Side-chain replacements in a nanobody against an ArsR family regulator

The starting design was a nanobody modelled against a largely helical surface of a bacterial ArsR family transcriptional regulator. All structures and binding effects described here came from computed complexes and their interfaces, not from measurement.

Target sequence: MNDQCCQIFHALGDKTRLKILELLKEKEICVTDICTHFDMTQPSISHHLDILKRAGLVSSEKRGREVYYTFKKDILVECCGKQFSVFDLALKPK

Starting nanobody: QVQLQESGGGLVQPGGSLRLSCAASGTDFIIIVMGWYRQAPGKERELVASILGSLLTKYAESVEGRFTISRDNVKNTLYLQMNSLKPEDTAMYYCRDEFSGSWGQGTQVTVSS

Folding the sequences together gives this model.
Amino acid sequence: MNDQCCQIFHALGDKTRLKILELLKEKEICVTDICTHFDMTQPSISHHLDILKRAGLVSSEKRGREVYYTFKKDILVECCGKQFSVFDLALKPK
Amino acid sequence: QVQLQESGGGLVQPGGSLRLSCAASGTDFIIIVMGWYRQAPGKERELVASILGSLLTKYAESVEGRFTISRDNVKNTLYLQMNSLKPEDTAMYYCRDEFSGSWGQGTQVTVSS
């Protein structure tokens, strides 16, 4: 497993980060809207988003007063295909 | 170490539906990659569906469009919704933790008229 894949699986080992990615599966979402799905402070959510961003799983873009996050699914697909043969081909997002 | 327990199997008529569950215990870690397999009498165990978290899924061609794999991200619980069941879906169904290689004990699904 390469260093990028190690960072990815480390980032996926948390319930909050999995839920954040689930919310981002179909569309980009601003940090304010992400926070509405959790009983957590915005700094705590931002910490999780930073971990995901360092792993390459999300990207961010400032739009006015909001920061929008996008799930980088292709990175996850590539890593999973290399690590697990059960995922070595096509993705089917839910 | 990891303990997997399937449930929800049974006898159904063709065209019917069943929902299988796989509960995981014996670990505090999220079991991130899991799969459902099945084994019919006289055949080798085959992959039916796999999932990473709730993020990525894959299906065997024979069940695509009819079966849906899912999981609860808060619990280590894996599900398989089986619709439009056919006699050829008759098998013992097993869940597997793909990272550790651990198997459950299986649950029988029988589809007959």

Residues are numbered sequentially along each chain, not by an antibody scheme. In CDR1, Ile30 lay against target Asp14, Lys15 and Leu18, Ile32 against Leu12 and Leu18, and Val33 against Phe84 and Phe87. In CDR2, Leu52, Leu55 and Leu56 covered a hydrophobic patch around target Leu76, while Ser50 hydrogen-bonded to the backbone of target Val86. Framework Leu47 and CDR3 Glu98 also met that valine, Phe99 met target Phe84, and framework Asn73 hydrogen-bonded to target Glu22. Each variant was made from the best nanobody so far, called the parent, and compared with it.

Replacing Ser54 with Arg decreased predicted affinity. The backbone of this CDR2 serine had hydrogen-bonded to target Lys25. The variant could not be placed reliably, so the cause remained unclear.

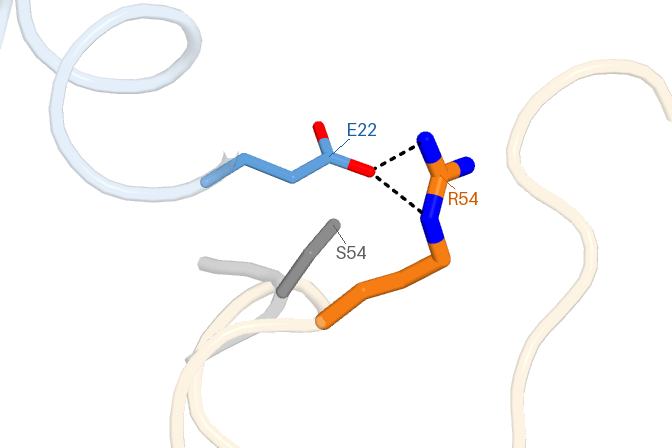
Ser54 to Arg near target Glu22, with the old side chain gray, the new one orange and target residues blue. The close-ups each come from a single predicted structure, whose polar contacts are dashed; some don't hold up in repeat predictions, and the text doesn't count them.

Ser54 to Gln also had a negative predicted effect. Glutamine could in principle keep a backbone hydrogen bond, but no dependable complex emerged to show whether it did.

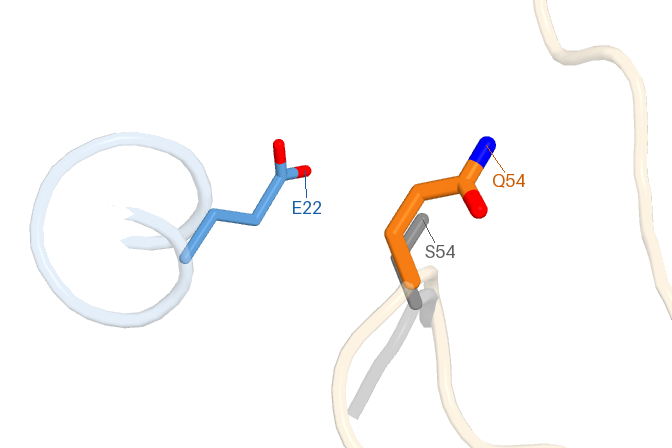
Ser54 to Gln near target Glu22.

A variant combining Thr57 to Ser and Lys58 to Tyr in CDR2 was predicted to bind more tightly. Thr57 had made no steady contact, and Ser57 only grazed target Lys92. Lys58 had brushed target Val86, Phe87 and Leu89, whereas Tyr58 brushed only Val86, and Ile32 lost target Leu18. These contacts did not explain the gain, and both replacements were carried forward.

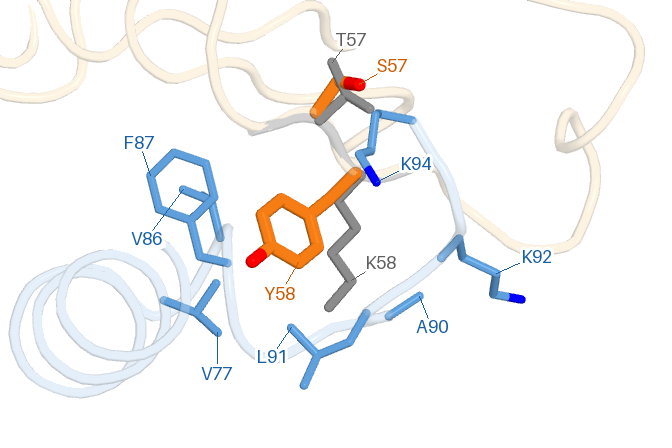
Thr57 to Ser and Lys58 to Tyr, with target Val86, Phe87 and Lys92.

Gly53 to Ala left predicted affinity about the same. The added methyl group reached target Leu18, and Tyr58 gained target Pro93. However, Ser50 lost its hydrogen bond, and Ser54 and Leu55 lost target Glu22 and Leu76, respectively. Gains and losses may have cancelled, and the parent was kept.

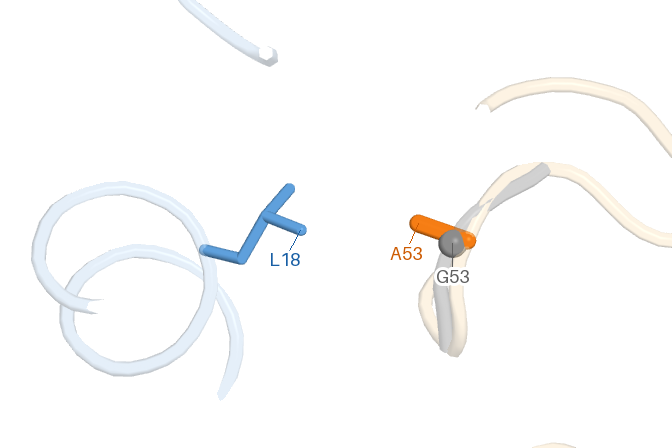
Gly53 to Ala beside target Leu18.

Together, Val33 to Leu, Leu52 to Tyr and Tyr58 to Ile were expected to reduce affinity greatly. Val33 and Leu52 had both rested on target Phe87, so larger residues may have crowded that area. With no reliable model of the complex, no single replacement could be blamed.

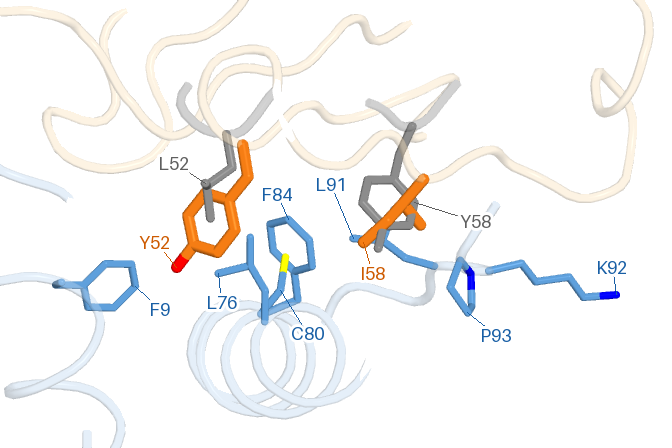
Leu52 to Tyr and Tyr58 to Ile, with target Leu76, Cys80 and Leu91.

With Leu52 to Glu, predicted affinity decreased sharply. Leucine had sat among target Leu76, Cys80 and Phe87, and the variant found no convincing placement. Burying a carboxylate among nonpolar groups was probably costly, since it would shed water without gaining a charged partner.

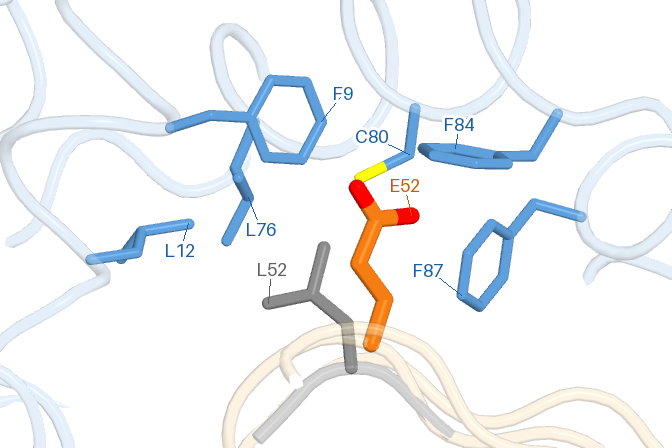
Leu52 to Glu, laid onto the parent's pose, among target Leu76, Cys80 and Phe87.

The predicted effect of Ile32 to Val was negative. Valine, shorter by a carbon, still met target Leu12, but Leu55 lost target Leu76. This suggested that a small change in CDR1 could alter the seating of CDR2.

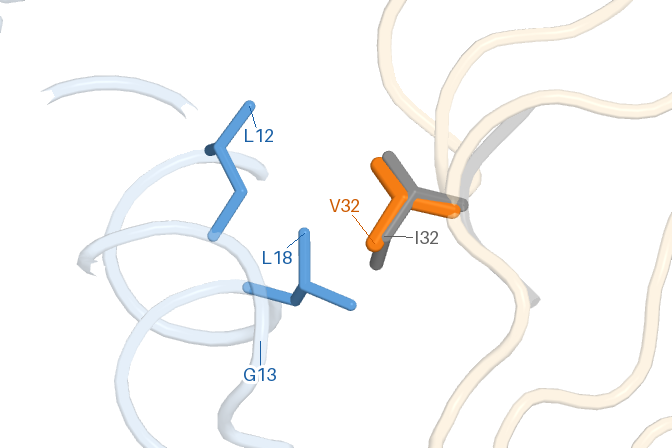
Ile32 to Val near target Leu12, Gly13 and Leu18.

Changing Leu55 to Glu gave a variant predicted to bind far more weakly. Leucine had contacted target Leu21, Glu22, Lys25 and Leu76, and the new complex was too uncertain to interpret. Losing hydrophobic cover likely outweighed any attraction to the target's lysine.

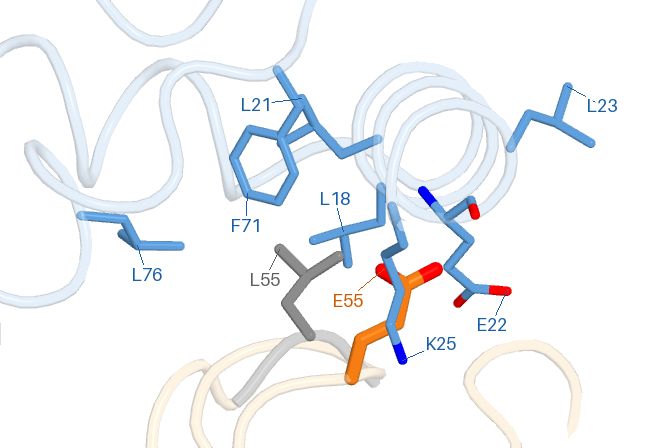
Leu55 to Glu, laid onto the parent's pose, among target Leu21, Glu22, Lys25 and Leu76.

Leu52 to Ile with Tyr58 to Lys was expected to reduce affinity. Ile52 kept target Leu76 and Cys80 but not Phe87, and Lys58 made no steady contact. Ser50 also lost its hold on target Val86, as did Leu56 on target Val77, so the pair seemed to loosen much of CDR2.

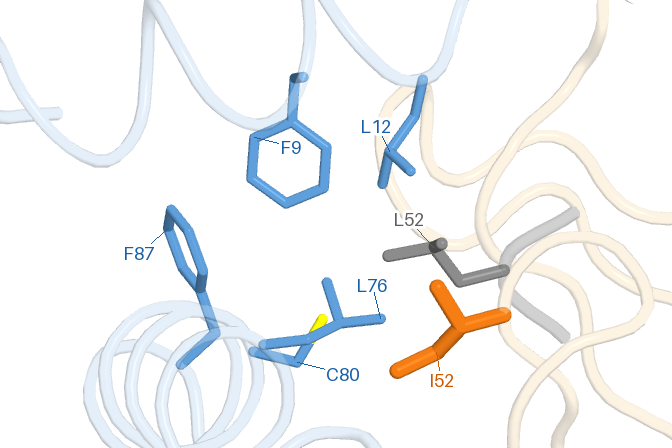
Leu52 to Ile among target Leu76, Cys80 and Phe87.

Ile51 to Arg had a strongly negative predicted effect. Isoleucine had only skimmed target Phe87, yet the variant could not be positioned with confidence. Direct contacts explained little, though Ile51 may have supported the shape of CDR2.

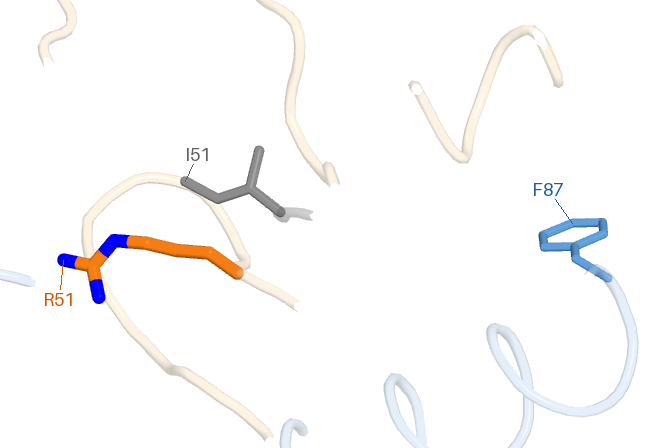
Ile51 to Arg near target Phe87.

When Ile32 to Met, Tyr58 to Asp and Tyr59 to Leu were combined, predicted affinity decreased. In the parent, Ile32 met target Leu12, while the two tyrosines made little or no contact. The variant gave no trustworthy structure, leaving the cause unresolved.

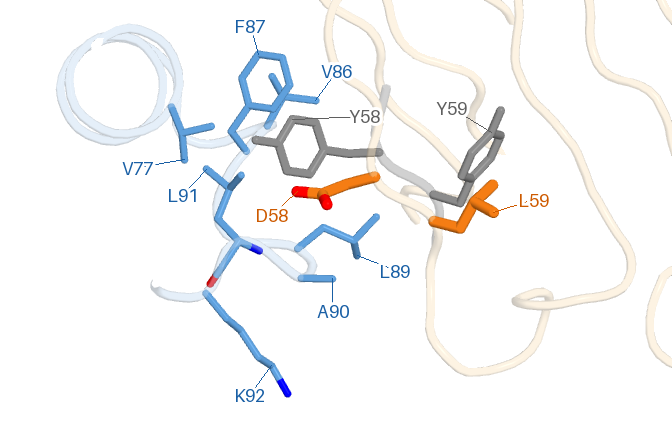
Tyr58 to Asp and Tyr59 to Leu near target Val86, Phe87 and Leu91.

The variant carrying Val33 to Ile and Tyr58 to Lys was predicted to bind more weakly. The nanobody shifted, with residue 33 trading target Phe84 and Phe87 for Phe9 and Lys58 finding no steady partner. Ile32 regained target Leu18, but Leu47 and Ser50 both lost target Val86, apparently a poor exchange.

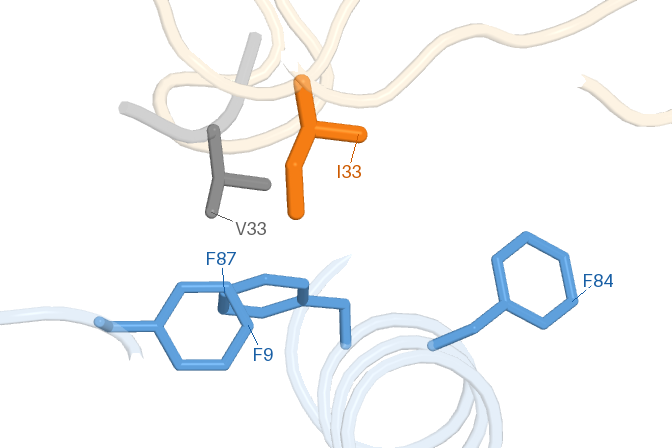
Val33 to Ile among target Phe9, Phe84 and Phe87.

Leu52 to Val was expected to enhance affinity. Valine kept target Leu76 and Cys80, although its predecessor's contact with Phe87 and the Ser50 hydrogen bond disappeared. The contacts alone did not account for the gain, but a compact hydrophobic residue may have let the loop settle more easily. This variant became the parent.

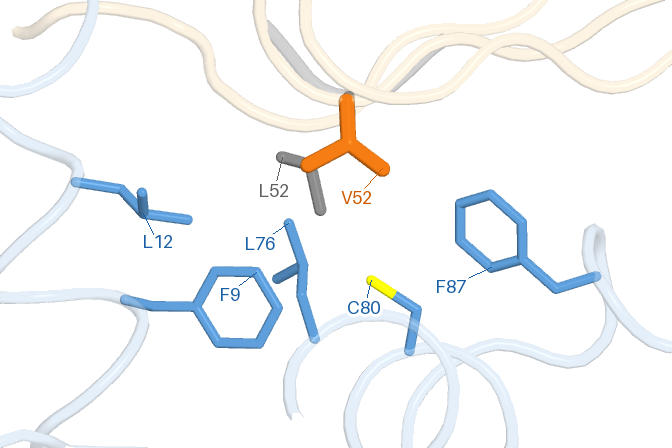
Leu52 to Val among target Leu76, Cys80 and Phe87.

Tyr59 to Val was predicted to be roughly neutral and was not kept. Faint contacts with target Leu91 and Lys92 gave way to an equally faint one with Ala90, consistent with a position at the interface's edge.

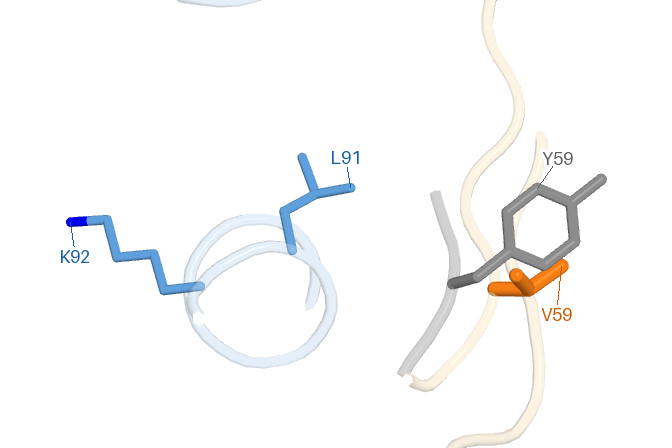
Tyr59 to Val near target Leu91 and Lys92.

For Ser54 to Ile, predicted affinity decreased greatly. Serine had lain against target Glu22 while its backbone bonded to Lys25, and the variant had no well-defined binding mode. A branched, nonpolar side chain may have been ill suited to these charged neighbours.

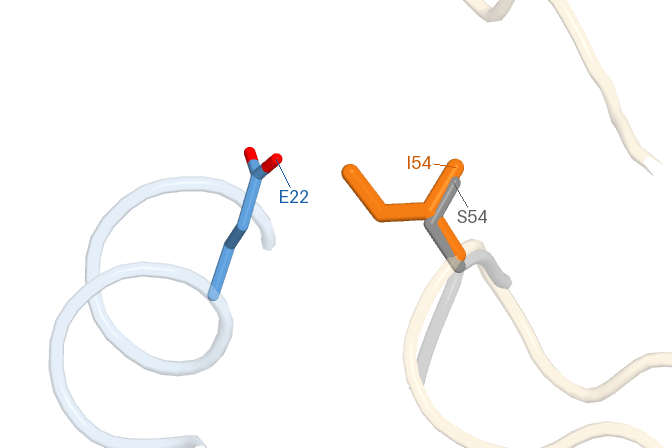
Ser54 to Ile beside target Glu22.

Pairing Leu55 to Lys with Tyr58 to Phe was expected to reduce affinity severely. In this parent, Leu55 contacted target Leu21, Phe71 and Leu76, among others, and Tyr58 now rested on target Phe87 and Leu91. No credible complex was obtained. Charge at position 55 was a plausible cause, as with glutamate, although the loss of the tyrosine hydroxyl could have contributed.

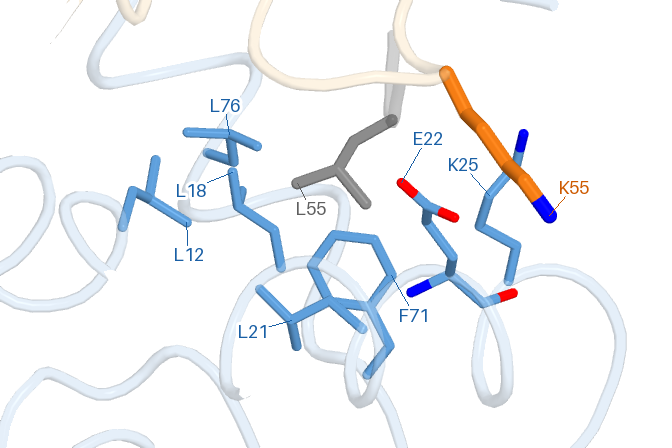
Leu55 to Lys, laid onto the parent's pose, among target Leu21, Phe71 and Leu76.

With Ser50 to Pro, Gly53 to Ala and Ser54 to Arg, the nanobody was predicted to bind far more tightly. Ser50 had by then only grazed the target, whereas Pro50 sat against Phe87 and Leu91. Ala53 added a contact with target Leu18, and Arg54 formed a salt bridge with target Glu22 while keeping the backbone bond to Lys25. In earlier parents, Arg54 alone had been unfavorable and Ala53 neutral, so their value may have depended on the surrounding loop, perhaps stiffened by proline. All three were carried forward.

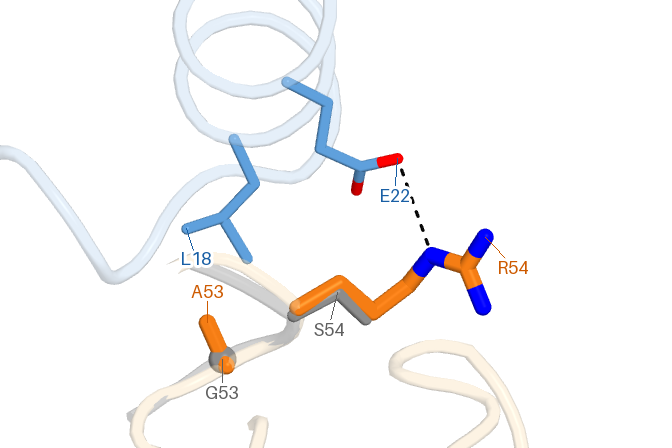
Gly53 to Ala and Ser54 to Arg, with target Leu18 and Glu22.

The predicted effect of Val52 to Ile plus Tyr58 to Lys was strongly negative. Both positions lost target Phe87, as did Val33, while Leu55 lost target Leu76 and Leu56 lost target Val77. The pair appeared to disturb packing across the hydrophobic patch.

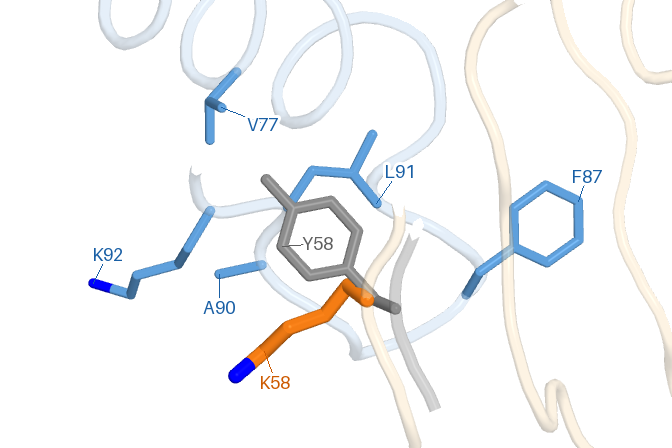
Tyr58 to Lys near target Phe87 and Leu91.

Val33 to Leu on its own decreased predicted affinity. Leucine kept target Phe84 and reached Phe9 and Gln83, but gave up Phe87. Although Pro50 gained target Phe84, Leu47, Val52 and Ala53 lost target Val86, Phe87 and Leu18, respectively. The longer side chain may have propped the surfaces apart.

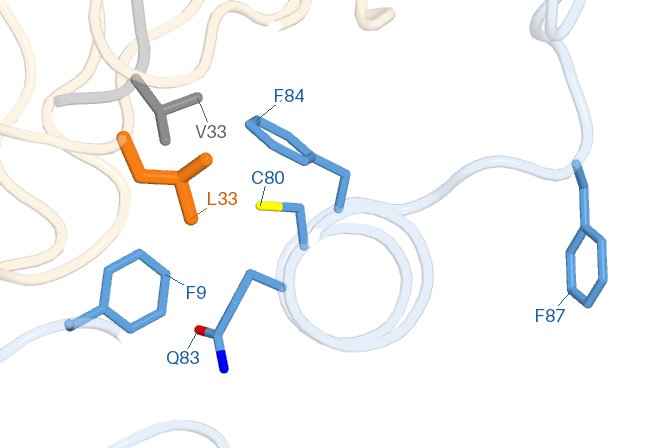
Val33 to Leu among target Phe9, Gln83, Phe84 and Phe87.

The best design overall carried Pro50, Val52, Ala53, Arg54, Ser57 and Tyr58. Its interface was modelled with confidence, and it was predicted to bind far more tightly than the starting nanobody.

Final nanobody: QVQLQESGGGLVQPGGSLRLSCAASGTDFIIIVMGWYRQAPGKERELVAPIVARLLSYYAESVEGRFTISRDNVKNTLYLQMNSLKPEDTAMYYCRDEFSGSWGQGTQVTVSS

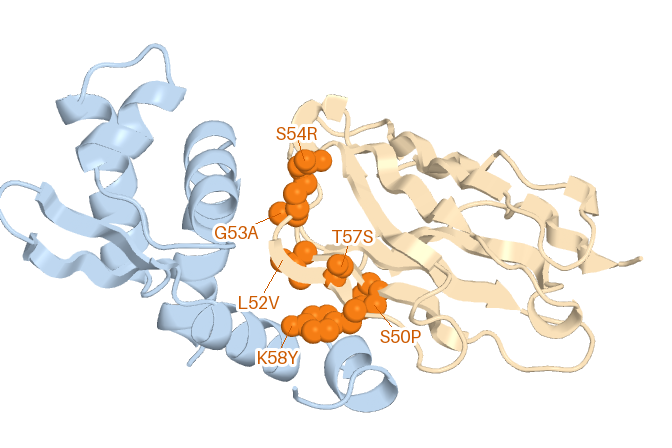
The final complex, with the target pale blue, the nanobody pale orange and side chains that differ from the start as orange spheres.

For this target, the predictions favored closely fitted hydrophobic side chains on the binder: Ile32 against target Leu12, Val33 against Phe84 and Phe87, Val52 against Leu76 and Cys80, and Leu55 against Leu21, Phe71 and Leu76. They also favored an aromatic Tyr58 beside target Phe87 and Leu91, though it was never changed alone. Pro50, Ala53 and Arg54 were favored as a set, joining nonpolar contacts to a salt bridge with target Glu22. The choices to avoid were charge at binder positions 51, 52 and 55, extra bulk at 33, a shorter side chain at 32, and Arg, Gln or Ile introduced alone at 54.